# Shaping a minibinder against an ABC transporter ATPase

The target is a Cytophagales protein annotated as an ABC transporter ATPase, and the sequence here may be just one domain of it. Its binding site spans helices, strands and loops, mixing exposed nonpolar side chains with charged ones.

Target sequence: MYLEFEDIAAHARIWIYQSDRKFTQEEVSWIKDRLKAFCEQWNTHGALMPTSFEIKFDQVIILSVDESNLGASGCSIDSSVKTLREIEQKLGVNLIDQGKVGFLASEDTLAVNSVFGIKESVQSGLVNPETLVLNPLVKEKADLENKWLIPAKESWLNKYFEN

Starting binder, 79 residues: QLDMSGLSPEKRRQLRQLERFIEEYVDQDVDEEFKVLMNQARGLMPGISDEFIEEFTRQAKRRYRRRRRRERRRRREEQ

All structures and outcomes here are computed predictions, untested by experiment. Each mutant is a variant of the best binder so far, the working design, and is compared with it.

## Around the target's Phe116

Problem: Is Phe21Tyr + Val30Tyr predicted to hold the target more firmly than the starting design does?

Solution: Yes, more firmly, and it becomes the working design. Both tyrosines, like their predecessors, rest against target Phe116, and Tyr21 adds a hydrogen bond to the backbone of target Gln98. That bond or the larger ring at position 30 may outweigh contacts lost by binder Gln14 and Gln17.

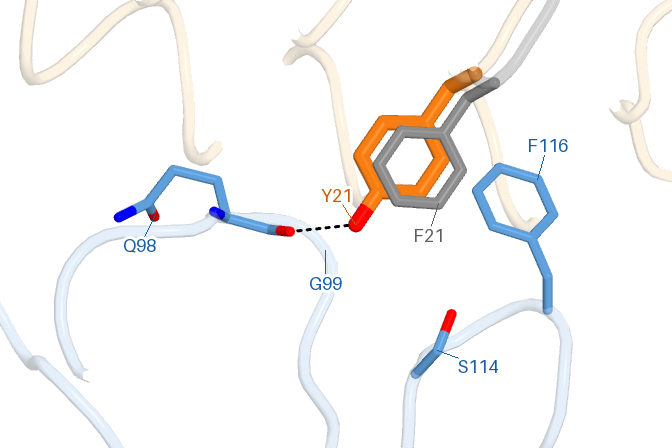
Phe21Tyr near target Gln98, Gly99, Ser114 and Phe116, with the old side chain gray, the new one orange and target residues blue. Each close-up shows one of several predicted models, with close polar atoms joined by dashes; a bond that most other predictions lack is treated as absent in the text.

Problem: In the model, does Phe34Leu tighten or loosen the complex?

Solution: Neither; it is about the same, so Phe34 stays. Both side chains in this second-helix position meet target Phe116, suggesting that the contact does not need a ring.

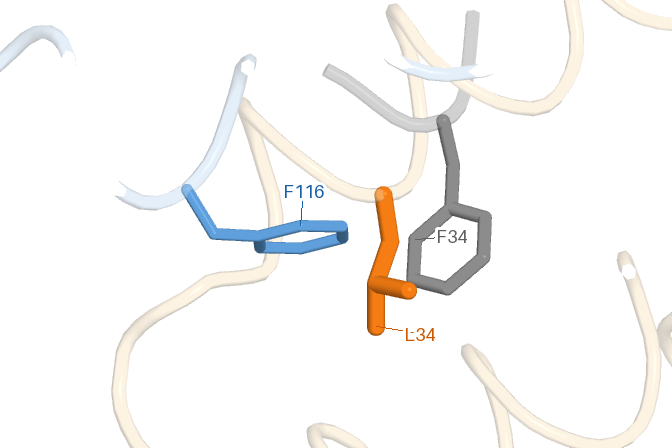
Phe34Leu beside target Phe116.

## The second helix and its surroundings

Problem: True or false: Gly43Arg would outperform the working design in predicted binding.

Solution: True, and it is kept. Glycine only grazes target Trp15 and Ile77. Arg43 hydrogen-bonds through its own backbone to target Trp15 and also bonds to the backbone of target Val138. Its reach probably helps, although binder Tyr21 loses its bond to target Gln98.

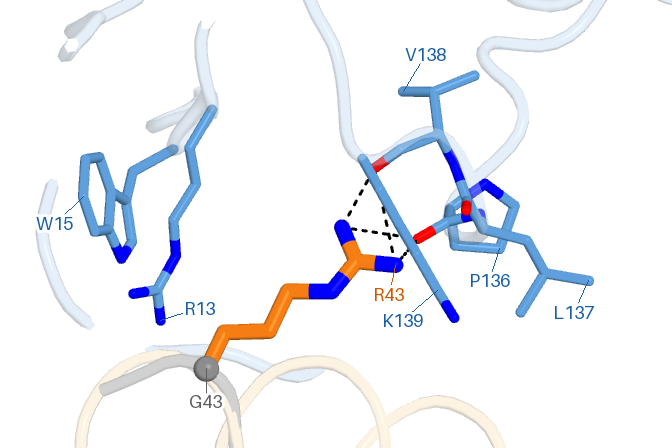
Gly43Arg near target Trp15, Leu137, Val138 and Lys139.

Problem: Is predicted binding lost with Gln40Leu?

Solution: No, it is gained, and Leu40 is carried forward. Glutamine's hydrogen bonds to the backbone of target Gly99 and Lys100 disappear, but leucine still lies against target Gln98 and Pro136 and adds Leu137. Binder Tyr21 also picks up a hydrogen bond to target Asp97. Together, these gains plausibly repay the loss.

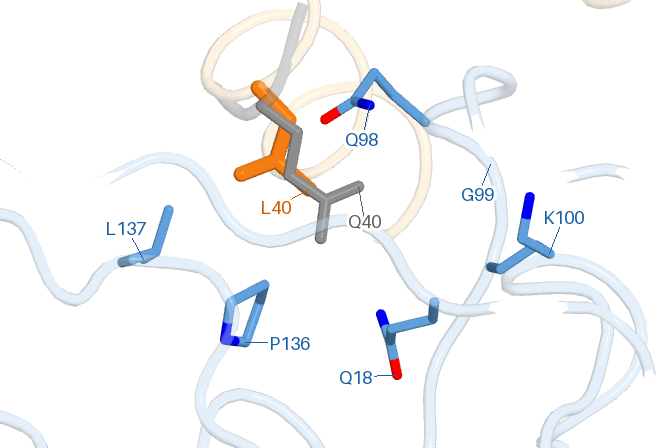
Gln40Leu among target Gln98, Gly99, Lys100, Pro136 and Leu137.

Problem: Does Lys11Arg + Gln14Glu + Arg43Lys cost us any predicted binding?

Solution: Yes, a great deal. In the first helix, position 11 keeps its salt bridge to target Asp78 and position 14 remains marginal. Arg43, by now bonded to the backbone of target Pro136, Leu137 and Val138, gives way to a lysine that bonds only to Pro136. Lysine's fewer hydrogen-bond donors are a likely cause, though no substitution is isolated.

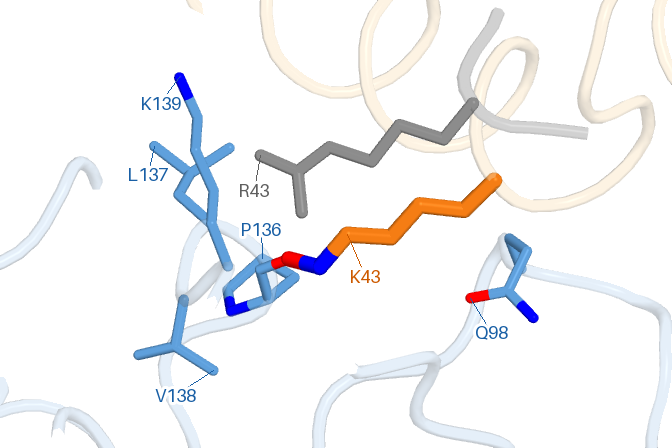
Arg43Lys beside target Pro136, Leu137, Val138 and Lys139.

Problem: Is the target expected to be bound more firmly with Arg13Lys + Leu40Arg?

Solution: No, far less firmly, and the model finds no reliable binding arrangement. Binder position 13 stays positive, as it was beside target Arg85, while position 40 swaps a snug leucine for a long, charged side chain. This mutant alone cannot assign the blame.

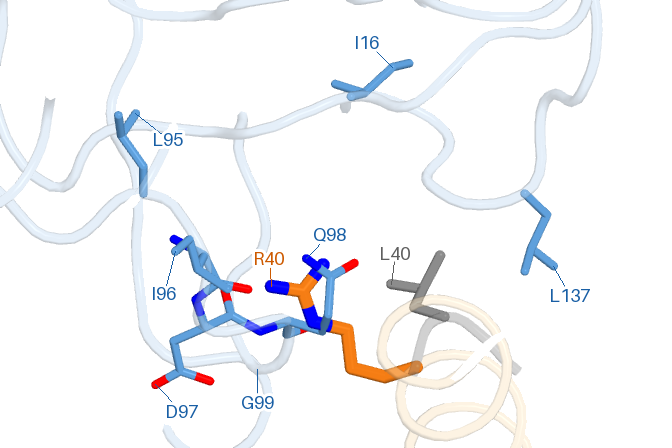
Leu40Arg laid onto the earlier design's pose, near target Ile16, Asp97, Gln98 and Leu137.

Problem: Does Leu44Asn tighten or loosen the modelled complex?

Solution: It loosens it. Leucine sits against target Tyr17 and Gln98, whereas the smaller, polar asparagine only brushes them and nearby Trp15 and Ile77. This largely nonpolar patch seems to prefer a hydrophobic partner.

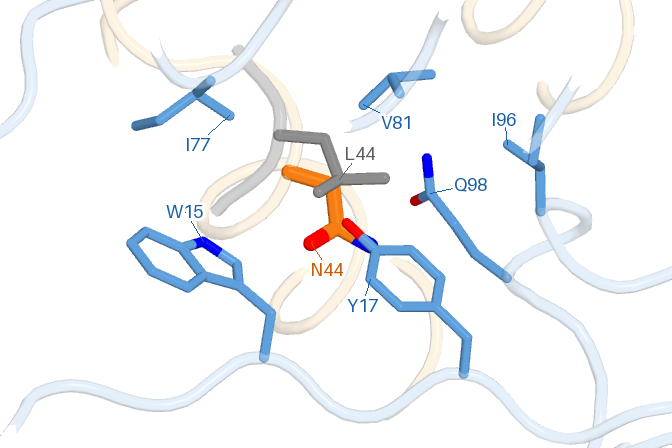
Leu44Asn near target Trp15, Tyr17, Ile77 and Gln98.

Problem: True or false: Gln14Phe + Leu44Asn is predicted to outperform the working design.

Solution: False, it underperforms. Both new side chains contact target Gln98, Asn44 with a hydrogen bond, and binder Arg13 gains salt bridges to target Glu88 and Asp97. These apparently cannot offset losing the packing against target Tyr17 and binder Ser8's bond to target Asp78.

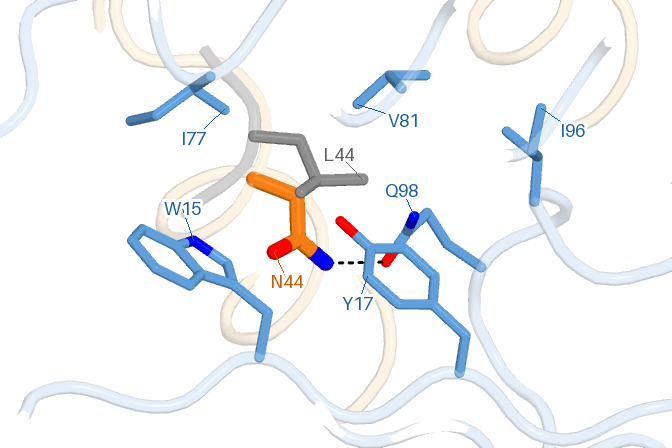
Leu44Asn, from the double mutant, near target Tyr17, Ile96 and Gln98.

Problem: Is modelled binding lost with Ala41Ile?

Solution: Yes, it declines steeply. Either residue makes only glancing contact with target Gln98, so the contacts offer no explanation. A bulky, beta-branched side chain may disturb the binder's own helix packing.

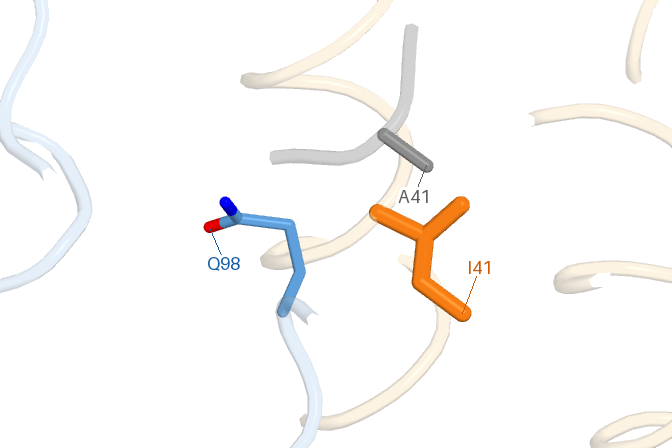
Ala41Ile beside target Gln98.

## The flanks and center of the interface

Problem: Does Glu10Tyr + Tyr30Lys + Glu33Met cost anything in predicted binding?

Solution: Yes, heavily, and no dependable pose emerges. Binder Glu10 had contacted target Asp78 and Val81, and Tyr30 had covered target Phe116. Glu33 had formed a salt bridge with target Lys159 and a hydrogen bond with Tyr160, which methionine cannot replace. Any of these changes could contribute.

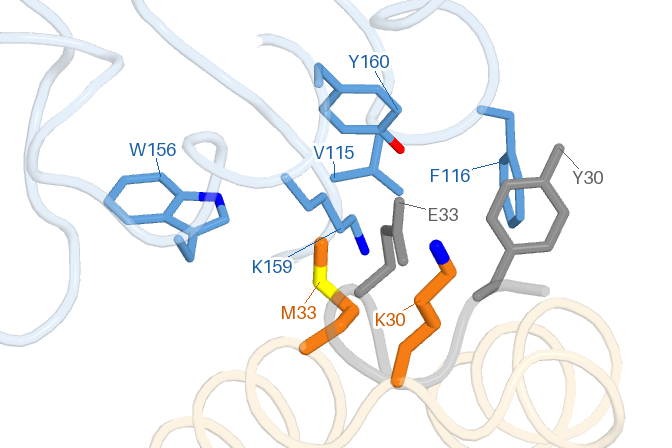
Glu33Met and Tyr30Lys near target Val115, Phe116, Trp156, Lys159 and Tyr160.

Problem: Does Leu40Arg alone leave the target bound more firmly in the model?

Solution: No, far less firmly, again without a trustworthy pose. It can therefore cause this failure without Arg13Lys. In this background, arginine seems not to be accommodated where leucine met target Gln98, Pro136 and Leu137.

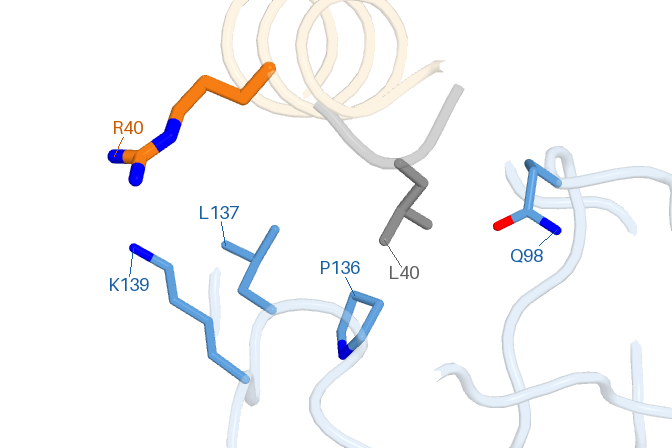
Leu40Arg laid onto the earlier design's pose, beside target Gln98, Pro136, Leu137 and Lys139.

Problem: Is Asn39Ala + Leu44Asn computed to tighten or loosen the complex?

Solution: It loosens it. Ala39 preserves asparagine's contact with target Leu137, but Asn44 again gives up target Tyr17. Since Leu44Asn is also harmful alone, it is the likelier cause.

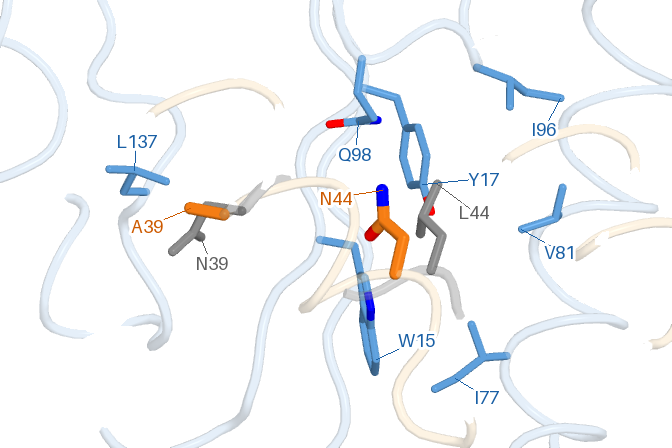
Leu44Asn and Asn39Ala near target Tyr17, Gln98 and Leu137.

## Around the target's Gln98

Problem: True or false: Gln14Phe alone would beat the working design in predicted binding.

Solution: False, it falls far behind. Glutamine hardly reaches target Ile96 and Gln98, while phenylalanine presses against Gln98, and binder Arg13 gains a salt bridge to target Glu88. These added contacts do not explain the drop.

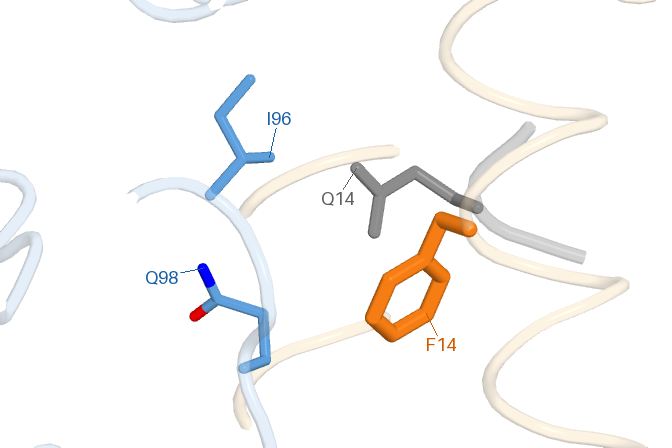
Gln14Phe beside target Ile96 and Gln98.

Problem: Is predicted binding lost with Asn39Ala + Leu40Arg + Pro46Glu?

Solution: No, it is gained, and all three enter the working design. Arg40 hydrogen-bonds to the backbone of target Ile16, Gln98 and Lys100, and to the Gln98 side chain, while keeping leucine's contact with Pro136. In the following loop, Glu46 retains proline's contact with target Ile77 and adds a salt bridge to target Arg13. Ala39 eases away from target Leu137, and binder Arg43 loses its bonds to target Pro136 and Leu137.

Because Leu40Arg fails alone, one or both companions seem to let it fit. Alanine may make room, or glutamate may offset the added positive charge.

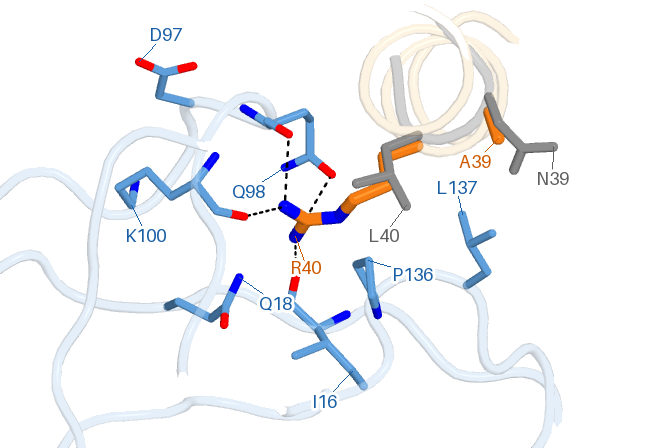
Leu40Arg and Asn39Ala among target Ile16, Gln98, Lys100, Pro136 and Leu137.

Problem: Does Gln14Lys + Phe34Tyr cost us binding in the model?

Solution: Yes, a large amount, with no convincing pose. Lys14 puts a charge where glutamine skimmed target Val81, Ile96 and Gln98, and Tyr34 adds a hydroxyl to a ring that met target Phe116. Either might sit badly in nonpolar surroundings.

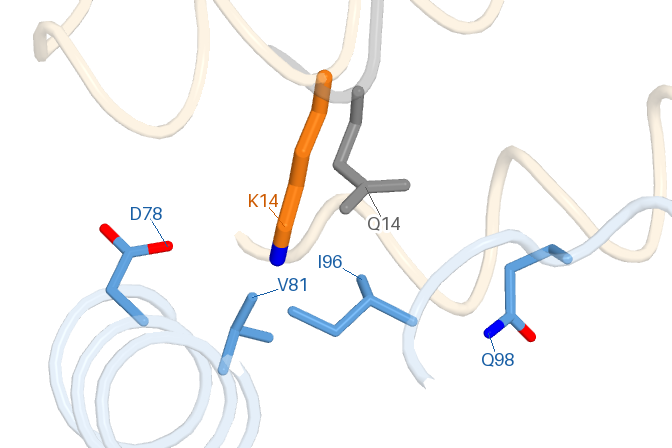
Gln14Lys laid onto the earlier design's pose, near target Asp78, Val81, Ile96 and Gln98.

Problem: In the updated working design, is Gln14Phe predicted to grip the target more firmly?

Solution: No, less firmly. The ring turns glutamine's light touch on target Val81 and Ile96 into real packing, but binder Glu10 loses its salt bridge to target Arg85. Extra bulk here may unsettle the first helix.

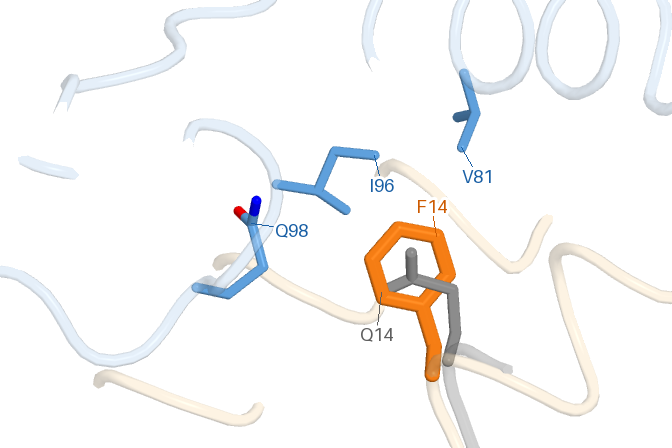
Gln14Phe beside target Val81, Ile96 and Gln98.

## The third helix

Problem: Does Arg67Glu tighten or loosen the predicted complex?

Solution: Neither; it is essentially unchanged, so Arg67 stays. Neither side chain makes lasting contact with the target, which probably explains why reversing the charge matters so little.

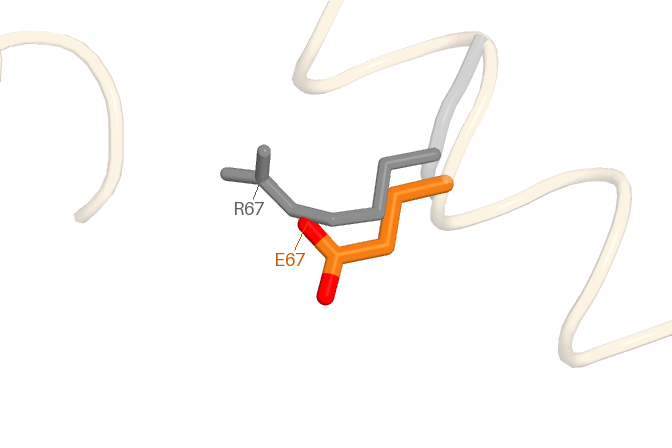
Arg67Glu, with no target residue close enough to draw.

## What this target wants from a binder

The best design carries Phe21Tyr + Val30Tyr + Asn39Ala + Leu40Arg + Gly43Arg + Pro46Glu. It is predicted to bind far better than the starting design, with a confidently modelled interface.

Final sequence: QLDMSGLSPEKRRQLRQLERYIEEYVDQDYDEEFKVLMARARRLMEGISDEFIEEFTRQAKRRYRRRRRRERRRRREEQ

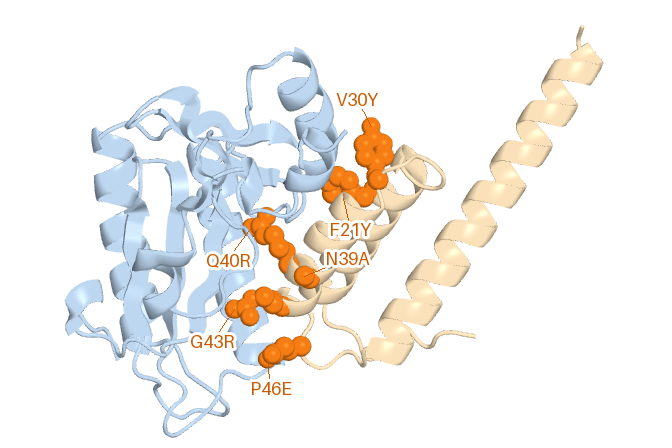
The final complex, with the target pale blue, the binder pale orange and side chains that differ from the start as orange spheres.

The predictions favor aromatic and hydrophobic cover for target Phe116, supplied by binder Tyr21, Tyr25, Tyr30, Phe34 and Leu37, with leucine also acceptable at 34. Binder Val36 meets target Pro136 and Trp156, and Leu44 supplies nonpolar bulk against target Tyr17.

They also favor long hydrogen-bond donors that reach the target's backbone: binder Arg43, and Arg40 when accompanied by Ala39 and Glu46. Without those companions, leucine is the best residue tried at 40. Complementary charges complete the modelled interface, with binder Glu10, Lys11, Glu33 and Glu46 pairing with target Arg85, Asp78, Lys159 and Arg13, respectively.

The predictions argue against asparagine at binder position 44, isoleucine at 41, phenylalanine at 14 and an unaccompanied arginine at 40. Charged residues at 14, lysine at 43 and changes to Glu33 also call for caution, though they fare badly in combinations and are never tested alone.